# A minibinder for a Paenibacillus DUF960 domain-containing protein

The binder covers a surface of the Paenibacillus DUF960 domain-containing protein where a helix lies beside a strand and the loop that follows it. Leucines and threonines share this patch with several charged side chains.

Target sequence: MSSSFGSKRYVSRGVNKIVSPELQLTLRALVDEQVRNGLEMDYLQIFDLSIGEVHGRKVQKVMHRQEQPVRCKETILPSVRKPVNMTVWVIDSGDYVTMLLPSEY

Starting binder, 72 residues: SRRERLRRIFRSGSSEEKRQETARAKKKYEKSGAEDAVRLLTVYYNALKSVPPDDPDFEILQDLLLDILLSL

This is the structural model for those sequences.
Amino acid sequence: MSSSFGSKRYVSRGVNKIVSPELQLTLRALVDEQVRNGLEMDYLQIFDLSIGEVHGRKVQKVMHRQEQPVRCKETILPSVRKPVNMTVWVIDSGDYVTMLLPSEY
Amino acid sequence: SRRERLRRIFRSGSSEEKRQETARAKKKYEKSGAEDAVRLLTVYYNALKSVPPDDPDFEILQDLLLDILLSL
Repeated sequence: MSSSFGSKRYVSRGVNKIVSPELQLTLRALVDEQVRNGLEMDYLQIFDLSIGEVHGRKVQKVMHRQEQPVRCKETILPSVRKPVNMTVWVIDSGDYVTMLLPSEY
Repeated sequence: SRRERLRRIFRSGSSEEKRQETARAKKKYEKSGAEDAVRLLTVYYNALKSVPPDDPDFEILQDLLLDILLSL
């Protein structure tokens, strides 16, 4: 078995339409950060994306969570042009890794 | 320009040049209390190292890294 989330990566049509390439790569990099740090990874990584405000400017909030073991880490992304409100999943299926909307599962 | 110098460093510079720029930025952000920026700097630097320079993702990751480096 290759390392967690290390197999070939796919992005769904729904994610490609709505989530910018910059944000897609950021979410993947956040998964890779936890793998690099040696954390135990659930096969399902959940990103709750929400619009926040800091000093009157819109920011992208990223709540990165998993269920087993329970983990939750918020990151506030600076300088995002078009922040979104939505949930994105990243699923490690073993032979491939998919970024998709929950509705596309 | 500073952005163009940094772009050249992270595209084709030595590992030492890259580490020096990353360390310099981390010290600056740590003094200011910008914890998420310091973490993201490391996240994007590591992501950039995993992608060959001719991959379309390289330019996107590089710009993400440079935006953090230049935001102060």

At the start, binder helix 3 lies across the target's helix and strand, while binder helix 4 meets target E22 and L25. Each candidate makes one or two replacements in the running best and is compared with it. All structures and binding outcomes here are computed predictions, not measurements.

## 1. Y44→D

Binder Y44, on helix 3, rests against target T26 and hydrogen-bonds to it. Replacing it with aspartate is computed to be strongly unfavorable. The binder can no longer be placed reliably on the target, probably because a short, charged side chain supplies neither the ring's surface nor the hydroxyl's reach.

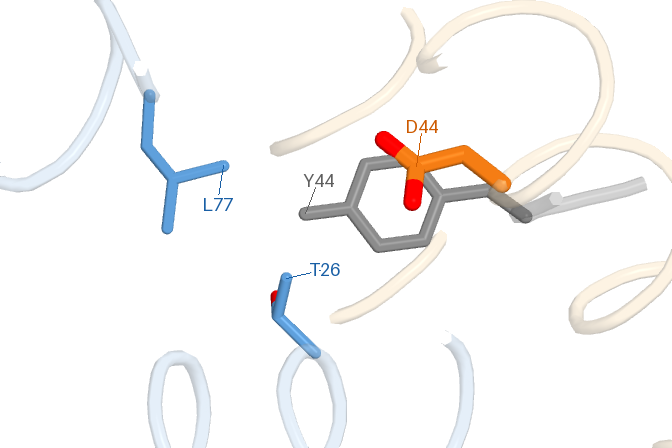
Y44→D near target T26 and L77, with the old side chain gray, the new one orange and target residues blue. Dashes in these pictures mark polar contacts in a single prediction; the description keeps to bonds found in a majority of the models.

## 2. E30→A and D63→N

Neither binder E30 on helix 2 nor D63 on helix 4 has a lasting contact with the target. The pair is computed to be about neutral, so the starting design remains the running best. Binder I60 picks up target P21, but both new residues stay off the interface, which may be why losing their charges matters little.

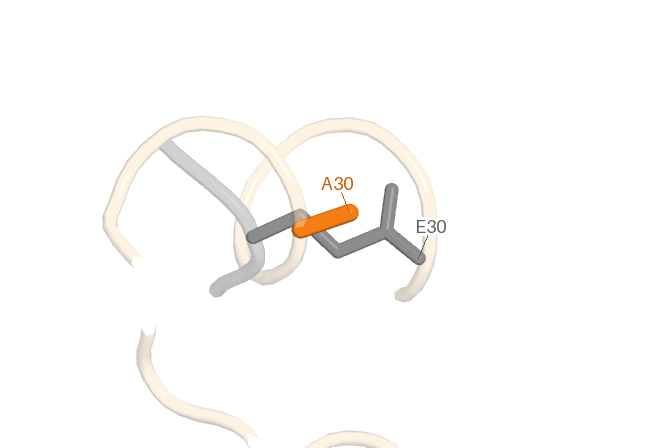
E30→A, with no target residue near enough to draw.

## 3. K26→Q and S71→M

Binder K26 sits on helix 2 and S71 near the end of helix 4, both without steady target contact. This candidate is computed to be favorable and becomes the running best. Q26 stays clear of the target, while M71 reaches P78 in the target's loop. Methionine against a proline ring is a plausible nonpolar gain, though the two replacements are not tested separately.

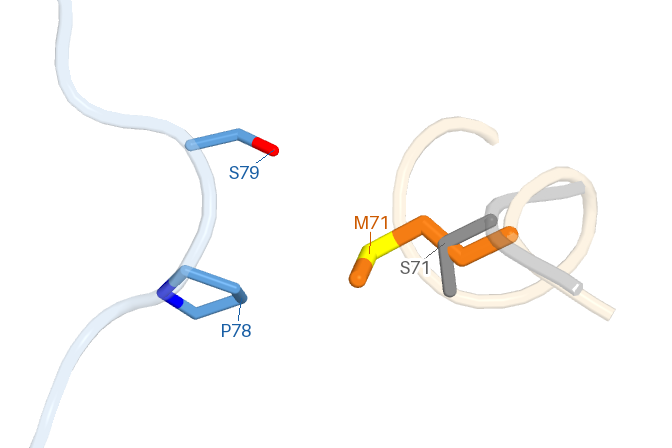
S71→M beside target P78 and S79.

## 4. L40→R and I68→Y

Binder L40, on helix 3, lies against target T75 and L77, and binder I68, on helix 4, meets target P78. Together the replacements are computed to be highly unfavorable, and no dependable bound arrangement emerges. Arginine may bury a charge against the strand, or tyrosine may crowd the loop; either or both could be responsible.

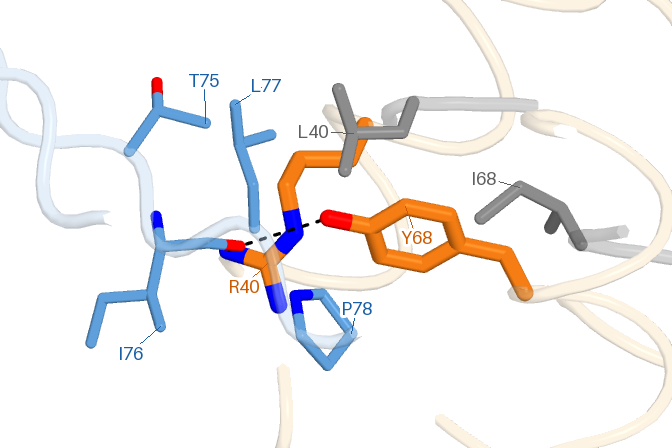
L40→R and I68→Y with target T75, I76, L77 and P78.

## 5. I60→D

On helix 4, binder I60 touches target P21, E22 and L25. Aspartate here is computed to be unfavorable. D60 still meets E22 and L25 but loses P21, and it brings a negative charge close to that of E22. Repulsion and the smaller nonpolar surface probably both contribute.

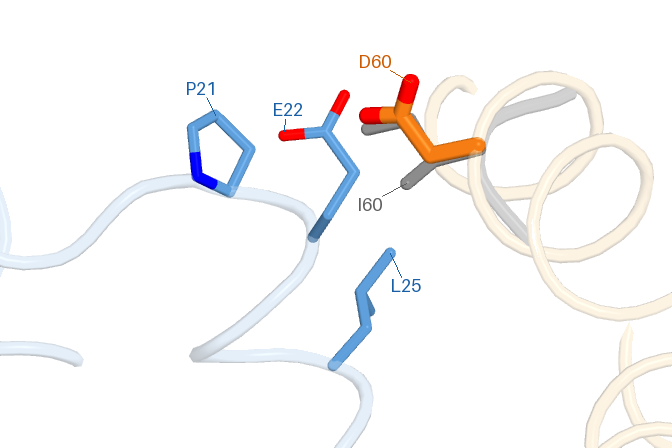
I60→D facing target P21, E22 and L25.

## 6. L40→I and N46→D

Both positions are on binder helix 3, where L40 contacts target T75 and L77, and N46 contacts target R36. The result is computed to be unfavorable. I40 keeps the same partners and D46 adds a salt bridge to R36, but binder D36 no longer rests against target T75. Isoleucine branches nearer the backbone and may disturb the fit along the strand, although the aspartate could carry a cost of its own.

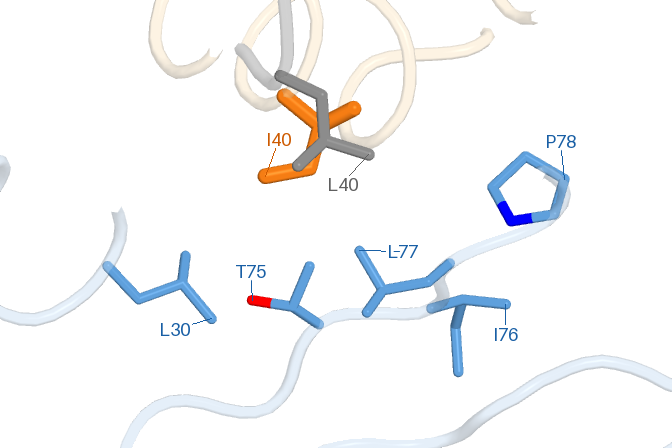
L40→I among target L30, T75, I76, L77 and P78.

## 7. L40→I and V43→R

Binder L40 faces target T75 and L77, and one helical turn along, V43 sits against target A29 and E33. This combination is computed to be very unfavorable, leaving the binder's placement uncertain. Since candidate 6 keeps a defined interface with I40, suspicion falls on R43, which is probably too large for the space against the target helix despite the opposite charge of E33.

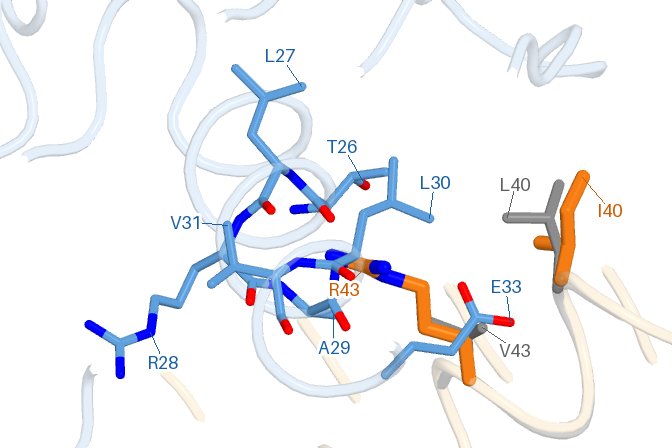
V43→R and L40→I, overlaid on the earlier design's pose, with target residues including T26, A29, L30 and E33.

## 8. Y44→I

Isoleucine takes the place of binder Y44, the residue that covers and hydrogen-bonds to target T26. The change is computed to be unfavorable by a wide margin. I44 only grazes target T26 and A29, and the packing of binder D36 against target T75 and of binder I68 against target P78 is lost. Nonpolar character alone seems insufficient; as in candidate 1, tyrosine's length, ring or hydroxyl appears to be needed.

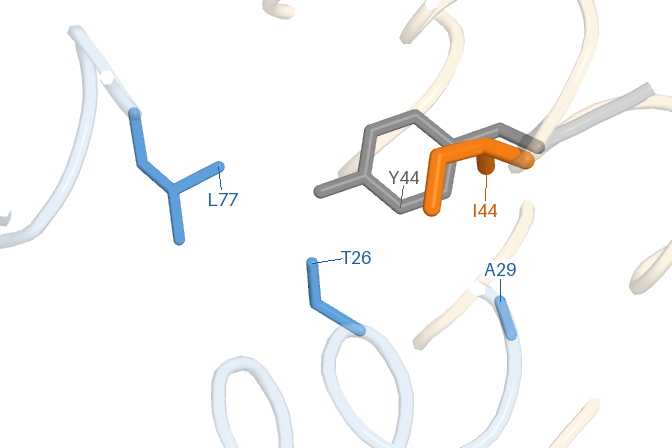
Y44→I with target T26, A29 and L77.

## 9. I60→F

Binder I60, in contact with target P21, E22 and L25, becomes phenylalanine. This replacement is computed to be unfavorable. F60 touches the same residues, so the contacts do not explain the loss. Taken with the aspartate result, it suggests that both shape and polarity matter here.

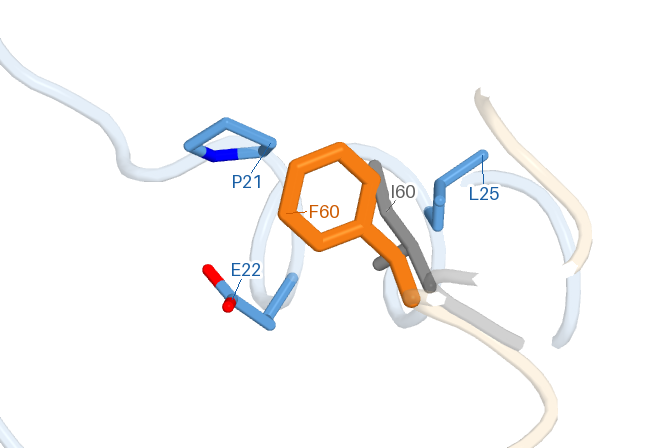
I60→F next to target P21, E22 and L25.

## 10. R39→Y

Binder R39, on helix 3, forms a salt bridge with target E33 and a hydrogen bond with target T75, but also lies against the positive target K73. Tyrosine is computed to be favorable and is carried into the running best. Y39 settles against target L30 and K73, and binder N46 gains a hydrogen bond to E33. Relief of repulsion, cover for the leucine and the new bond seem to outweigh arginine's lost polar interactions.

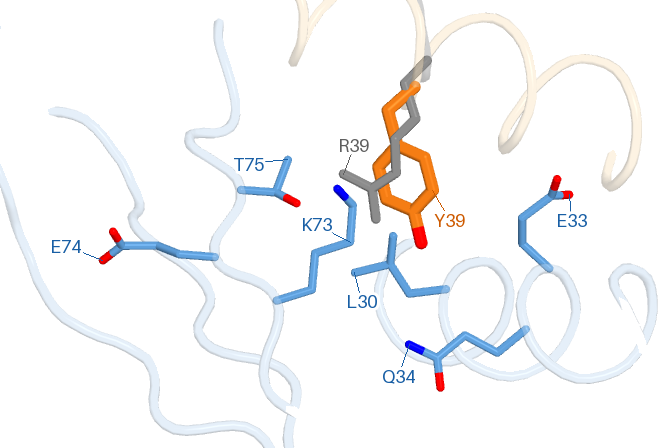
R39→Y with target L30, E33, Q34, K73, E74 and T75.

## 11. L70→A

Binder L70, late in helix 4, makes no persistent contact with the target. Trimming it to alanine is computed to be unfavorable. A70 is also off the interface, so target contacts offer no explanation. The leucine may help hold the binder's own helices together.

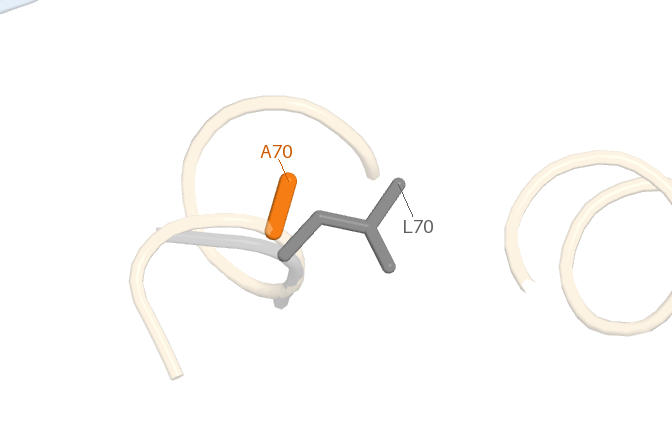
L70→A, with no target residue within drawing range.

## 12. Y39→Q and I60→M

In the running best, binder Y39 touches target L30 and K73, and binder I60 touches target E22 and L25. Changing both is computed to be unfavorable. Q39 keeps K73 and hydrogen-bonds to target T75 but gives up L30, while M60 keeps its partners and adds target P21. Uncovering L30 may be the cost, as may methionine's flexibility; their effects cannot be separated here.

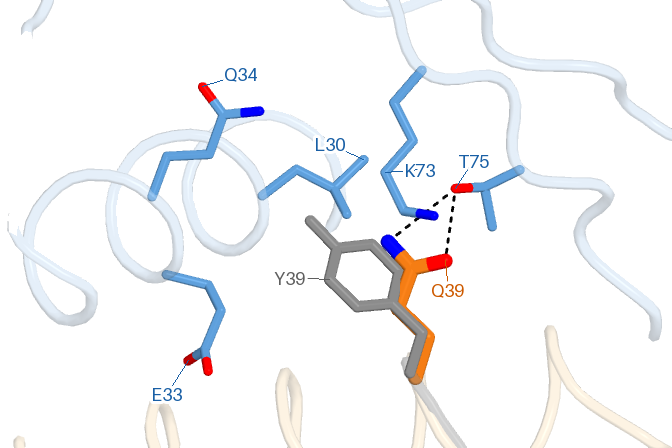
Y39→Q near target L30, E33, Q34, K73 and T75.

## 13. L64→F and D67→T

On binder helix 4, L64 leans on target E22, and D67 just brushes target S79. The pair is computed to be unfavorable. F64 retains E22 and extends to target V80, and T67 skims target P78 and S79, but binder I68 loses its contact with P78. One possibility is that the bulky ring nudges helix 4 off the loop, though T67 may share the responsibility.

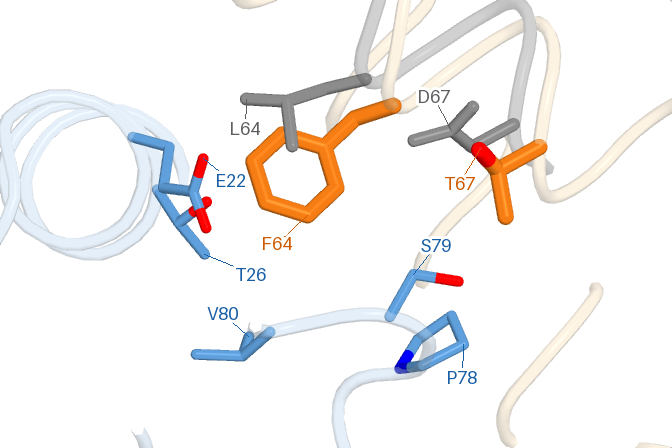
L64→F and D67→T with target E22, T26, P78, S79 and V80.

## 14. Y44→A and A47→V

Binder Y44 supplies packing and a hydrogen bond to target T26, while A47, a turn further along helix 3, has only glancing contact with target A29. This candidate is computed to be severely unfavorable, with no trustworthy placement of the binder. Valine might crowd the target helix, but the other losses at position 44 suggest that removing tyrosine could be enough.

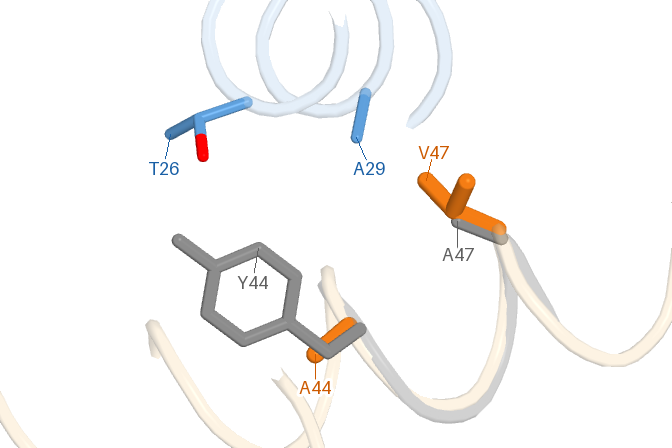
Y44→A and A47→V, superimposed on the earlier design's pose, with target T26 and A29.

## 15. E30→A and Y39→R

Binder E30 has no regular partner on the target, and binder Y39 rests on target L30 and K73. The combined change is computed to be strongly unfavorable. A30 stays off the interface. R39 restores the salt bridge to target E33 and the hydrogen bond to target T75, but leaves L30 and again puts positive charge beside K73; binder N46 also loses its bond to E33. The direction agrees with candidate 10, although the larger effect leaves room for a contribution from A30.

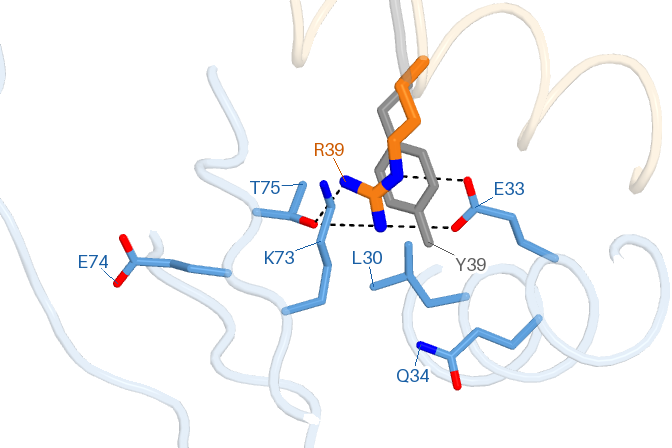
Y39→R among target L30, E33, Q34, K73, E74 and T75.

## 16. T22→V and L64→I

Binder T22, on helix 2, has no stable target contact, and binder L64 meets target E22. The two replacements are computed to be favorable, giving a new running best. V22 remains off the interface and I64 still meets target E22, so the contacts do not account for the gain. Better packing within the binder or a subtly better fit at position 64 are both possible.

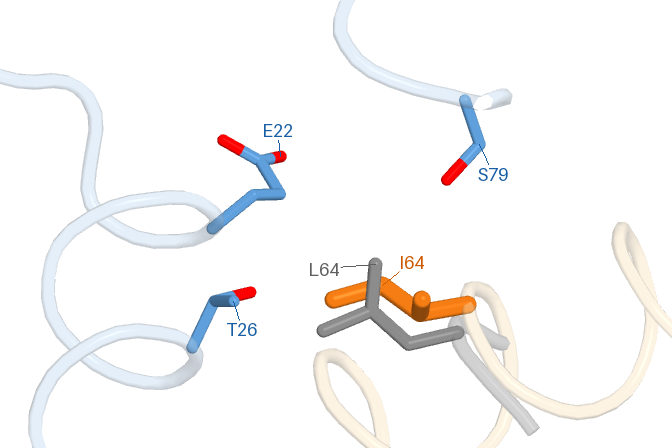
L64→I beside target E22, T26 and S79.

## The final design

Candidate 16 is the overall best, carrying T22→V, K26→Q, R39→Y, L64→I and S71→M. It is computed to be far more favorable than the start, and its interface is predicted with confidence.

Final sequence: SRRERLRRIFRSGSSEEKRQEVARAQKKYEKSGAEDAVYLLTVYYNALKSVPPDDPDFEILQDILLDILLML

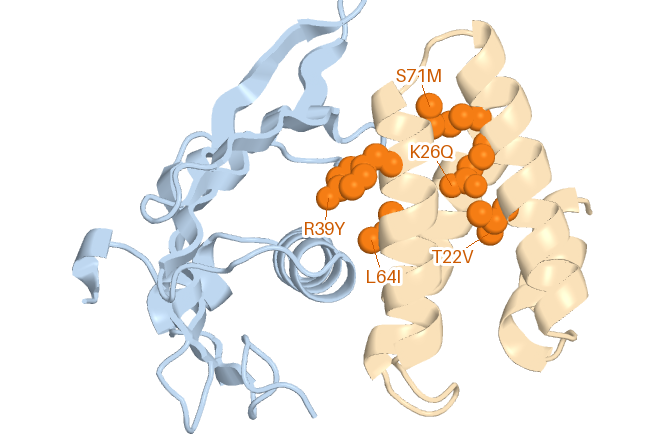
The whole final complex, with the target pale blue, the binder pale orange and side chains that differ from the start as orange spheres.

## What this target wants from a binder

The predictions favor a helix that lays uncharged side chains between the target's helix and strand. The clearest preference is for tyrosine at binder position 44, covering and hydrogen-bonding to target T26: every candidate without it fares far worse. Beside it, they favor binder L40 against target T75 and L77, and a compact V43 against target A29, L30 and E33, though the evidence for both comes from paired replacements. At binder position 39, tyrosine is preferred, plausibly because it covers target L30 without repelling K73. Hydrogen bonds flank this core, from binder D36 to the backbone of target I76 and from binder N46 to target E33.

On helix 4, the predictions favor nonpolar side chains without rings. Binder I60, L61 and I64 cover the patch formed by target E22 and L25, with binder D57 at its edge, and binder I68 and M71 meet target P78. Binder L70 is worth keeping even without a steady target contact.

The predictions disfavor like charges beside target E22 or K73, candidates with arginine at binder position 40 or 43, and those with aromatic rings at 60, 64 or 68. An added salt bridge or extra contact does not by itself improve predicted binding; how well the side chains fit together appears to matter more.